Refining a nanobody against a DUF3793 domain protein

The target is a DUF3793 domain-containing protein from Eubacteriales, possibly a single domain of it: MMECFCKSDTEEFMGWFVQLIAPVLTGAKPAEILSFPNNEKHKARLASIKTCIKLNSKLSFNEFSYCTKCTKLLIYNPNILDETLRDKRNIRFLIEQGYPREYSMDAFIKELMFKMQNGIIPDEIGVFLGYPLKDVMGFIGHASLKLTKVNGWRVYGDPRISDKKYNDFMEAKESIKKMLVHNSPNNILAVV

The starting nanobody is: QVQLVESGGGLVQAGGSLRLSCAASGRPFSNSEYGWFRQAPGKEREFVAAIIWSAGLTYYADSVKGRFTISRDNAKNTVYLQMNSLKPEDTAVYYCAALLLASVFTDDPDVYDYWGQGTQVTVSS

A model of the two together, with the target as the first chain:
């Protein structure tokens, strides 16, 4: 195993990282997008994160510039993201948002990245991040759903499906938090 | 668009306490990470505290550690900064900032997407 060791000066940082992406690591969430500042102070930490992700066979990432001050890193489980995006209702919705007519996970990721490189965060990003479609649609105003509550994201209409998803995410985070008691962050990132 | 409105600033004697609030409204689809920054006259904006809701983590600048506490009320979508044992050196405009996407660099202002207008805290001797 090369270059994915947690050095003492980065161990606290890598602990933050694995907790932040815990739902993606455990498979509860298809993807997460992280922001990184464009400066020399953090360049080595971003490189360490990319190296550790490459060692995990369940994860992939795409890196892209959002603005002159920051870089975005999309971290995802390709199998779960593909399953999420292939849902017929999700595909139809995303095509309505301007995504390609012929589905390909890579083509849809490229379109998302292109939209973000124009300096905006697309409203439909919640589909890529595994949030219920009804909540994404309620957020953008397509459905006559009312805001029901905010507990992690803006929940519209009947909250029962959204509450289950919320609980799944929180259980994933608790699982990783427990693992950190006895395991290094790099070990968790590499093997989970 | 996210709108952030700070409140709770004011004049306080050294040794006193204040609680700042940051009410978040507008269009963030998902929960944001939040930070407090401050800027004294003639100085650069400096990190004070950050909260990463999803990981249950909080971070503090060394100059405020043990005296300030950041917290969040999810039901109100409000972030707080409890400031105890205030010193004249804490005098500054305090800004709330939000990051719509996640980051592990919450002490760097360059990752934050939205900023409040600021609230003045003045600590007299």
């Amino acid at each position: 195993m090369m270059e994915c060791f947690c050095k003492s000066d980065t161990e606290e940082f890598m602990g933050w990282f694995v907790q932040l992406i815990a739902p993606v690591l455990t498979g509860a969430k298809p993807a997460e997008i992280l922001s990184f500042p464009n400066n020399e102070k953090h360049k080595a930490r971003l490189a360490s994160i990319k190296t550790c992700i490459k060692l995990n066979s369940k994860l992939s990432f795409n890196e892209f510039s959002y603005c002159t001050k920051c870089t975005k890193l999309l971290i995802y489980n390709p199998n779960i993201l593909d399953e999420t995006l292939r849902d017929k209702r999700n595909i139809r919705f995303l095509i309505e948002q301007g995504y390609p007519r012929e589905y390909s996970m890579d083509a849809f990721i490229k379109e998302l990245m292109f939209k973000m490189q124009n300096g905006i965060i697309p409203d439909e990003i919640g589909v890529f991040l595994g949030y219920p479609l009804k909540d994404v649609m309620g957020f953008i105003g397509h459905a006559s759903l009312k805001l029901t509550k905010v507990n992690g994201w803006r929940v519209y209409g009947d909250p029962r499906i959204s509450d289950k998803k919320y609980n799944d995410f929180m259980e994933a985070k608790e699982s990783i938090k427990k693992m950190l008691v006895h395991n290094s962050p790099n070990n968790i990132l590499a093997v989970v | 668009q996210v709108q952030l409105v700070e409140s709770g600033g004011g004049l306080v004697q050294a040794g006193g306490s204040l609680r700042l609030s940051c009410a978040a409204s507008g269009r963030p689809f998902s929960n944001s990470e939040y930070g407090w920054f401050r800027q004294a006259p003639g100085k650069e904006r400096e990190f004070v505290a950050a909260i990463i809701w999803s990981a249950g983590l909080t971070y503090y600048a060394d100059s405020v550690k043990g005296r300030f506490t950041i917290s969040r009320d999810n039901a109100k979508n409000t972030v707080y900064l409890q400031m105890n044992s205030l010193k004249p050196e804490d005098t500054a405009v305090y800004y709330c900032a939000a990051l719509l996407l996640a980051s592990v660099f919450t002490d760097d202002p360059d990752v934050y997407d939205y900023w409040g207008q600021g609230t003045q805290v003045t600590v007299s001797s």

The site has an aromatic patch around target Y131, F139 and W153, a strand running through target I33 and S35, and a helical face carrying target F13, W16 and L20. The binder's CDR1 meets the patch, CDR3 follows the strand, and both CDR2 and CDR3 reach the helix. Numbering is sequential along each chain rather than by an antibody scheme. Every structure and binding effect here is a computed estimate, and none has been measured.

Each candidate carries substitutions in the binder and is compared with the reference, the best design up to that point.

The first candidate, S30N with A102W, is predicted to be very harmful. In the reference, binder S30 rests on target W153, while binder A102 touches target L20 and pairs its backbone with target S35. The candidate has no reliable pose. Tryptophan may be too large for a position so close to the strand, though the asparagine could contribute.

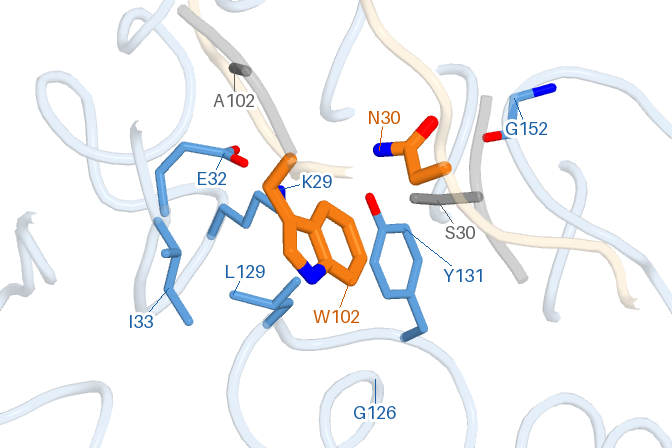
A102W and S30N, overlaid on the earlier pose near target E32, I33 and Y131, with old side chains gray, new ones orange and target residues blue. Each close-up shows one of several predicted models, with close polar atoms joined by dashes; the text counts only contacts that most of the models share.

P28T with Y34I is predicted to be helpful and becomes the reference. In CDR1, the proline only grazes target F139 and R154, whereas threonine makes a backbone hydrogen bond to R154, perhaps because removing the ring frees the main chain. Binder position 34 has no consistent target contact before or after, so its share is unknown.

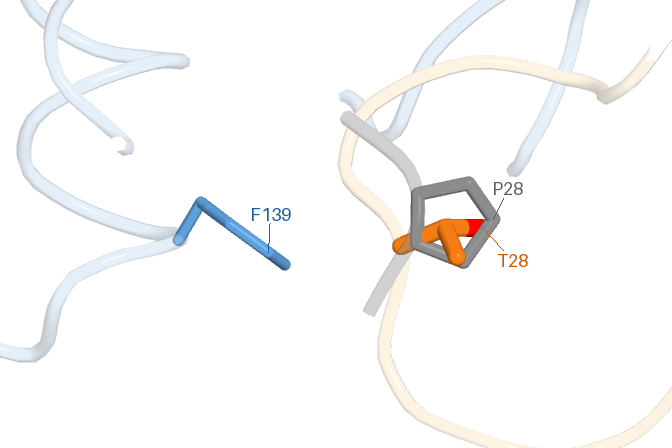
P28T beside target F139.

For R27V with T28D, the prediction is strongly harmful, and the model cannot place the binder with confidence. Binder R27 had packed on target F139 and hydrogen-bonded to its backbone, which valine's side chain cannot do. Aspartate also adds a charge where threonine met target R154. Either could be responsible.

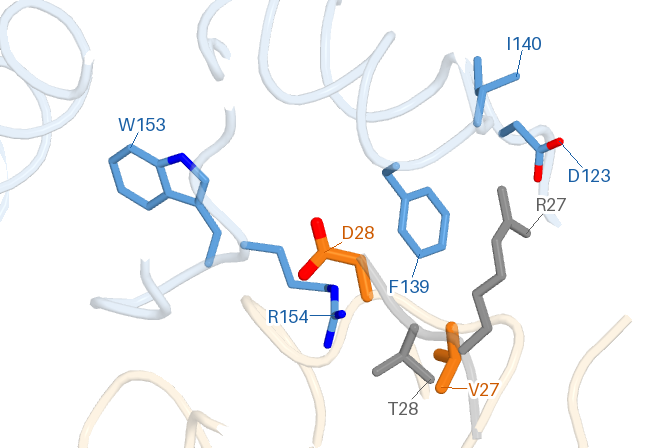
T28D and R27V near target D123, F139 and R154.

A55V with L101F is predicted to be helpful and is carried forward. The CDR2 valine reaches target K173, where alanine made no lasting contact. In CDR3, phenylalanine keeps leucine's contacts with target I33 and I121, trades K72 for M116 and I125, and adds a backbone hydrogen bond to S35. The ring plausibly fills this hydrophobic pocket better. The pose also shifts: binder R27 now bonds to the backbone of target I121 and P122 instead of F139, and binder G26 bonds to target R154.

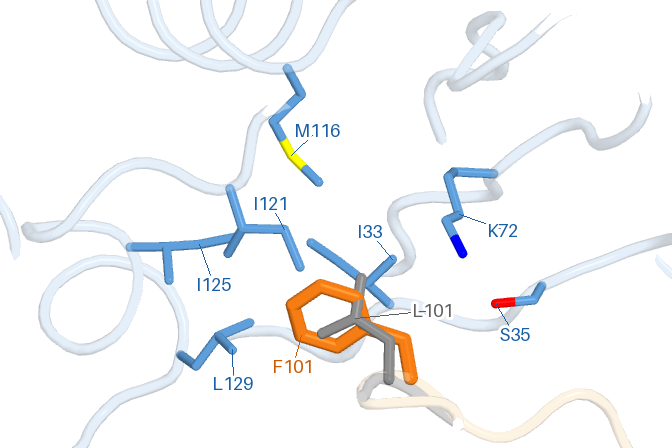
L101F among target I33, M116, I121 and I125.

Combining T28E and D108S is predicted to be very harmful. Binder T28, by now packed on target W153, gives way to a glutamate with a backbone hydrogen bond to target R154. The pose moves, and binder R27 exchanges its bonds to the backbone of target residues 121 to 123 for a salt bridge with D123. Binder position 108 touches target P37 either way, so the visible disruption is in CDR1.

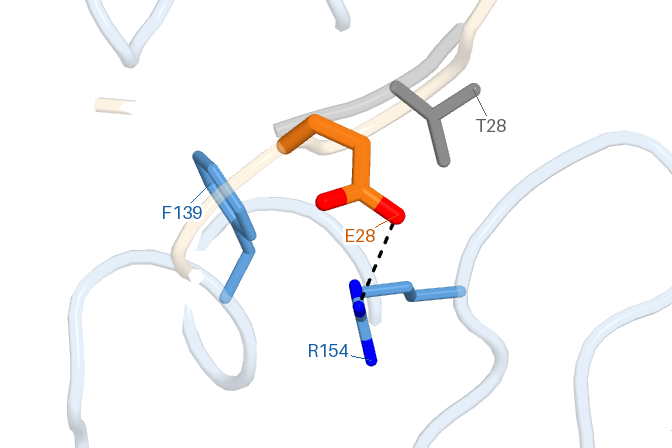
T28E near target F139 and R154, with the old binder overlaid on the new pose.

The next candidate, R27L with N31L, is predicted to be harmful. Arginine's three backbone partners are lost, and leucine merely brushes target F139. Binder N31 had hydrogen-bonded to target E32, K173 and the backbone of L20, while its replacement holds no regular contact. The pose shifts, and both sites appear to need polar groups that leucine lacks.

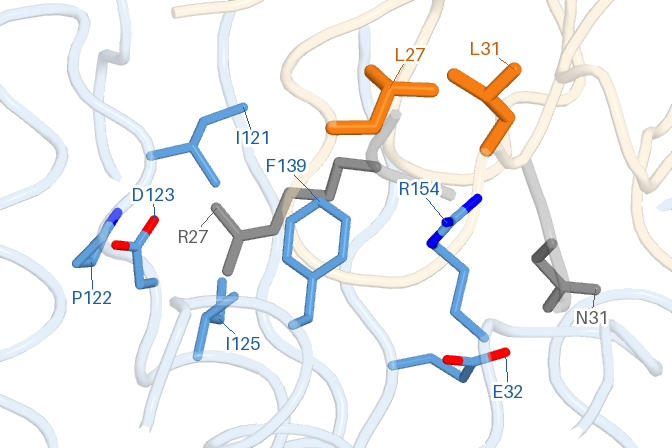
R27L and N31L with target E32, I121, P122 and D123.

R27G with L99V is also predicted to be harmful, and by a large margin. Glycine gives up the arginine's hydrogen bonds, and neighboring binder G26 and T28 lose their hold on target R154 and W153. In CDR3, the shorter valine no longer packs on target S35. The spread of losses suggests that R27 steadies the loop around it.

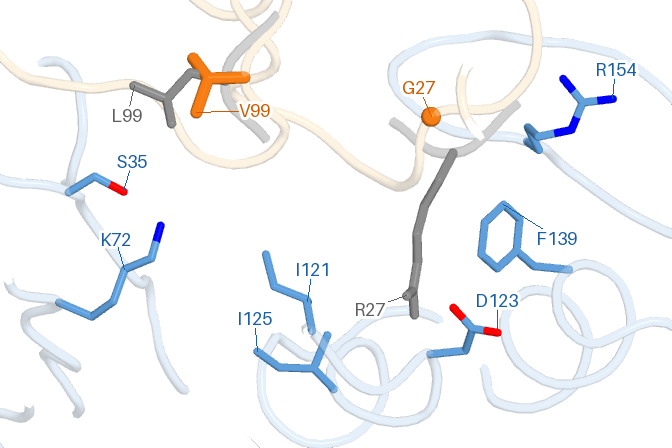
R27G and L99V with target S35, I121, D123 and F139.

Pairing F29L with T106S is predicted to be severely harmful, leaving no dependable pose. Binder F29 had nestled against target I125, L129 and Y131, with its backbone bonded to G152, and leucine may underfill that space. Binder T106 had only touched target P37, although this pair alone cannot clear the serine.

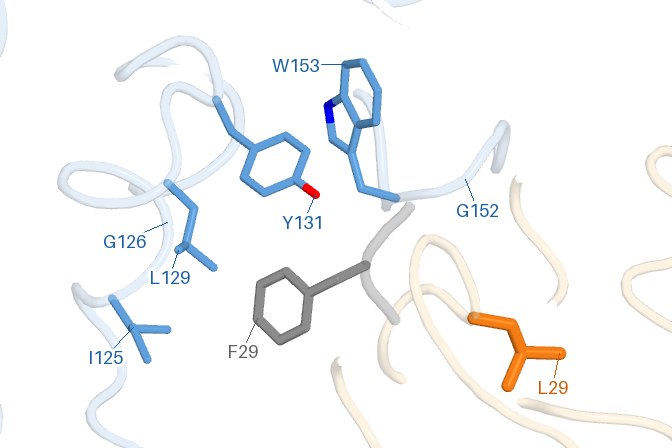
F29L, overlaid on the earlier pose, among target I125, L129 and Y131.

T28S with S103V gives a very harmful prediction. Serine lacks threonine's methyl group and loses the packing on target W153, while binder R27 drops its bonds to the backbone of target I121 and D123. Binder S103 had sat against target S35, but valine makes only glancing contacts, perhaps because its branched shape fits poorly there.

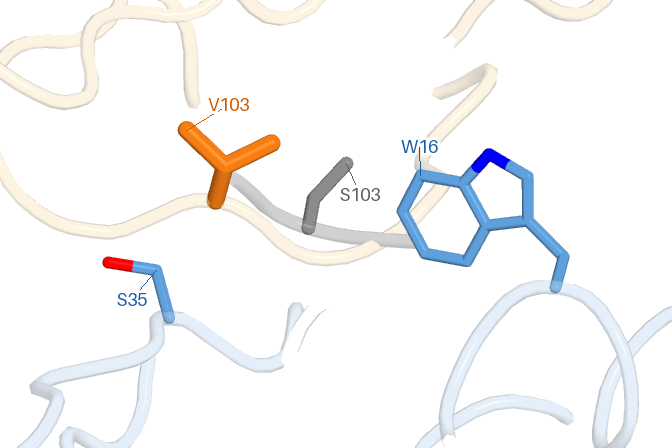
S103V beside target W16 and S35.

V104L with T106S is predicted to be helpful, giving a new reference. Leucine retains valine's contacts with target F13, W16 and L20 and extends to F17 and F36, so the extra carbon seems to suit this hydrophobic face. Serine touches target P37 as threonine did. Its presence here makes F29L the likelier cause of the earlier lost pose.

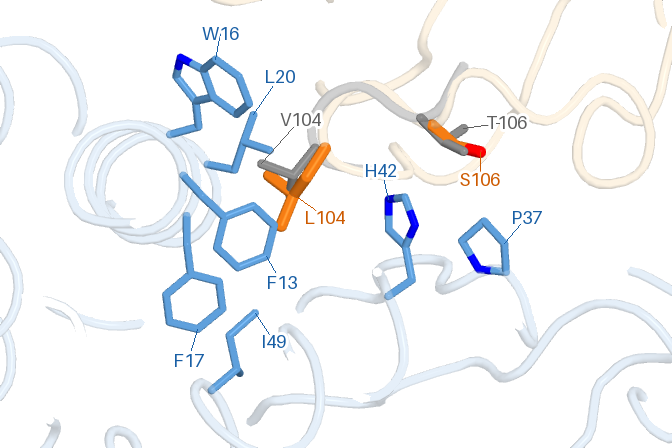
V104L and T106S with target F13, W16, F17, L20 and P37.

S30D with V111I is likewise predicted to be helpful, and both are kept. Aspartate preserves serine's hydrogen bonds to target Y131 and G152, adds salt bridges to K29 and K173, and packs against W153 and F169. The two lysines presumably outweigh the like charge of nearby target E32. Isoleucine adds target C70 to valine's contact with P37, so both substitutions may contribute.

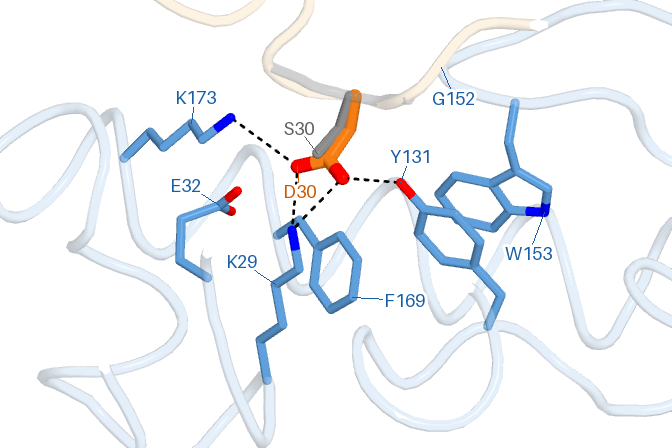
S30D among target K29, E32, Y131 and K173.

The prediction for N31F with A102Y is very harmful. Phenylalanine forfeits the hydrogen bonds of binder N31 and finds no stable contact. Tyrosine keeps the backbone pairing with target S35 and packs on L20, E32 and L34, two of which N31 had touched. The pose shifts and binder G26 and R27 lose hydrogen bonds, possibly because the rings crowd CDR1.

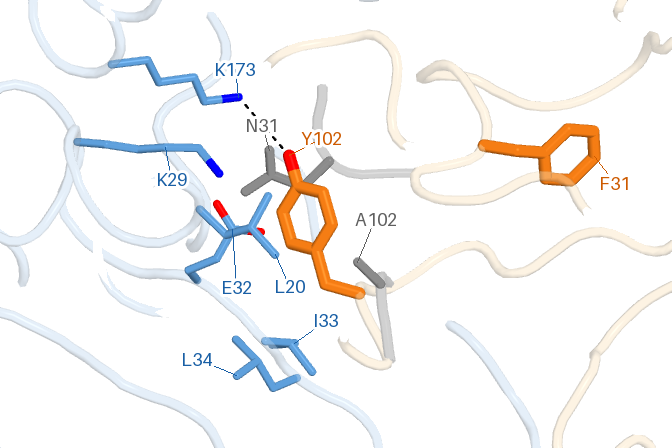
A102Y and N31F near target L20, E32, L34 and K173.

L100D with L104F is predicted to be harmful. Aspartate still touches target I121, but puts a charge against a hydrophobic side chain. Phenylalanine keeps leucine's partners, adds target L34 and F36, and makes a backbone hydrogen bond to R45. Elsewhere, binder D30 and L99 lose packing. The cost could come from the charge or from an oversized ring.

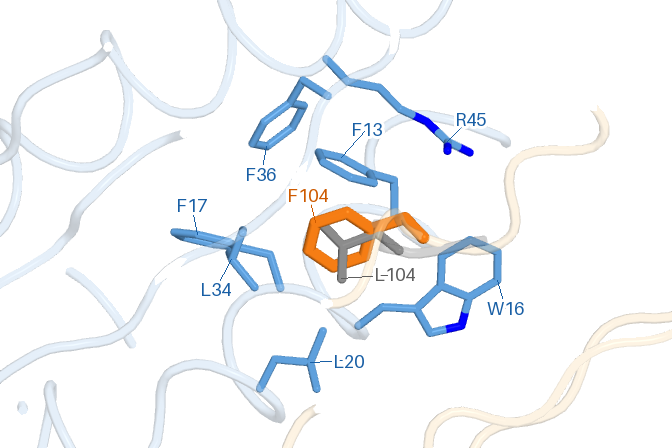
L104F among target F13, W16, F17, L34 and R45.

A102H with D108L is predicted to be markedly harmful. Histidine packs on target L20 and L34 but loses alanine's backbone pairing with S35, and several CDR1 contacts disappear. Leucine touches target P37 just as aspartate did. Bulk at binder position 102 is again the suspect, though it is never tested alone.

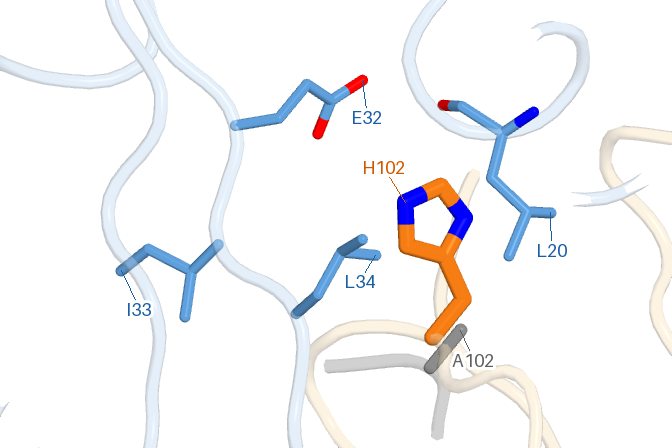
A102H near target L20, E32, I33 and L34.

V55A with D107E is predicted to be harmless, with no real gain, so the reference stays. Alanine gives up valine's packing on target Q19, L20 and K173, and binder position 107 goes from grazing target K41 to no persistent contact. This tolerance hints that L101F supplied most of the benefit when it arrived with A55V.

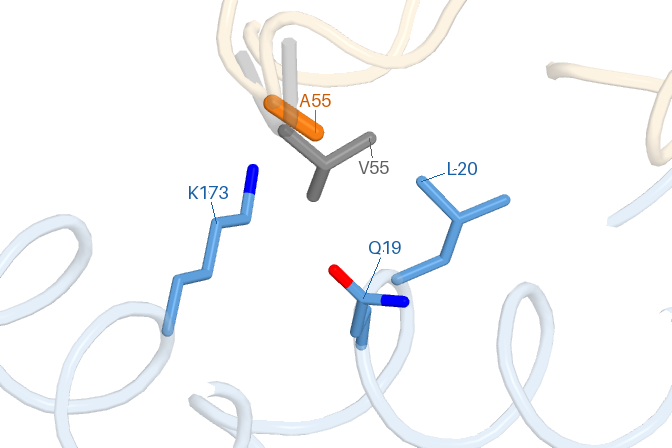
V55A beside target Q19, L20 and K173.

The best design carries P28T, S30D, Y34I, A55V, L101F, V104L, T106S and V111I. It is predicted to be far better than the start and has a confidently modelled interface.

Its sequence is: QVQLVESGGGLVQAGGSLRLSCAASGRTFDNSEIGWFRQAPGKEREFVAAIIWSVGLTYYADSVKGRFTISRDNAKNTVYLQMNSLKPEDTAVYYCAALLFASLFSDDPDIYDYWGQGTQVTVSS

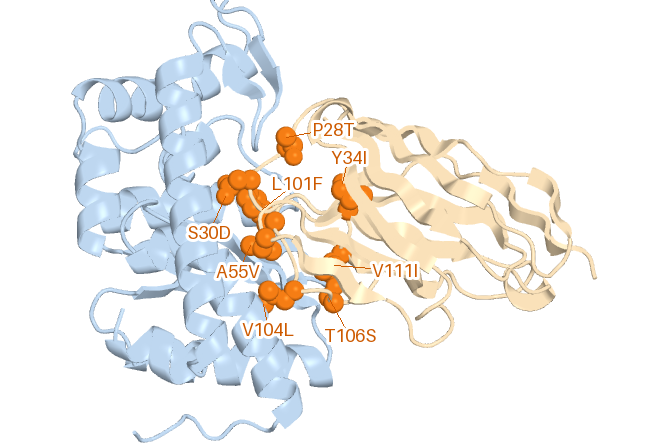
The final complex, with the target pale blue, the binder pale orange and side chains that differ from the start as orange spheres.

Since the substitutions all come in pairs, preferences at single positions remain inferences. In the binder's CDR1, the predictions favor arginine at 27 to bond to the target backbone, threonine at 28 against target W153, and phenylalanine at 29 against target I125, L129 and Y131. They also favor aspartate at 30 between target K29 and K173, and asparagine at 31 for its hydrogen bonds.

In CDR3, they favor hydrophobic side chains of matched size: leucine at 99 and 100, phenylalanine at 101, leucine at 104 and isoleucine at 111. Alanine at 102 and serine at 103 let the loop lie close to target S35. Binder positions 55, 106 and 107 seem to tolerate conservative changes. The predictions argue against rings at 102, acidic residues at 28 or 100, and replacing R27 or N31 with side chains that cannot hydrogen-bond.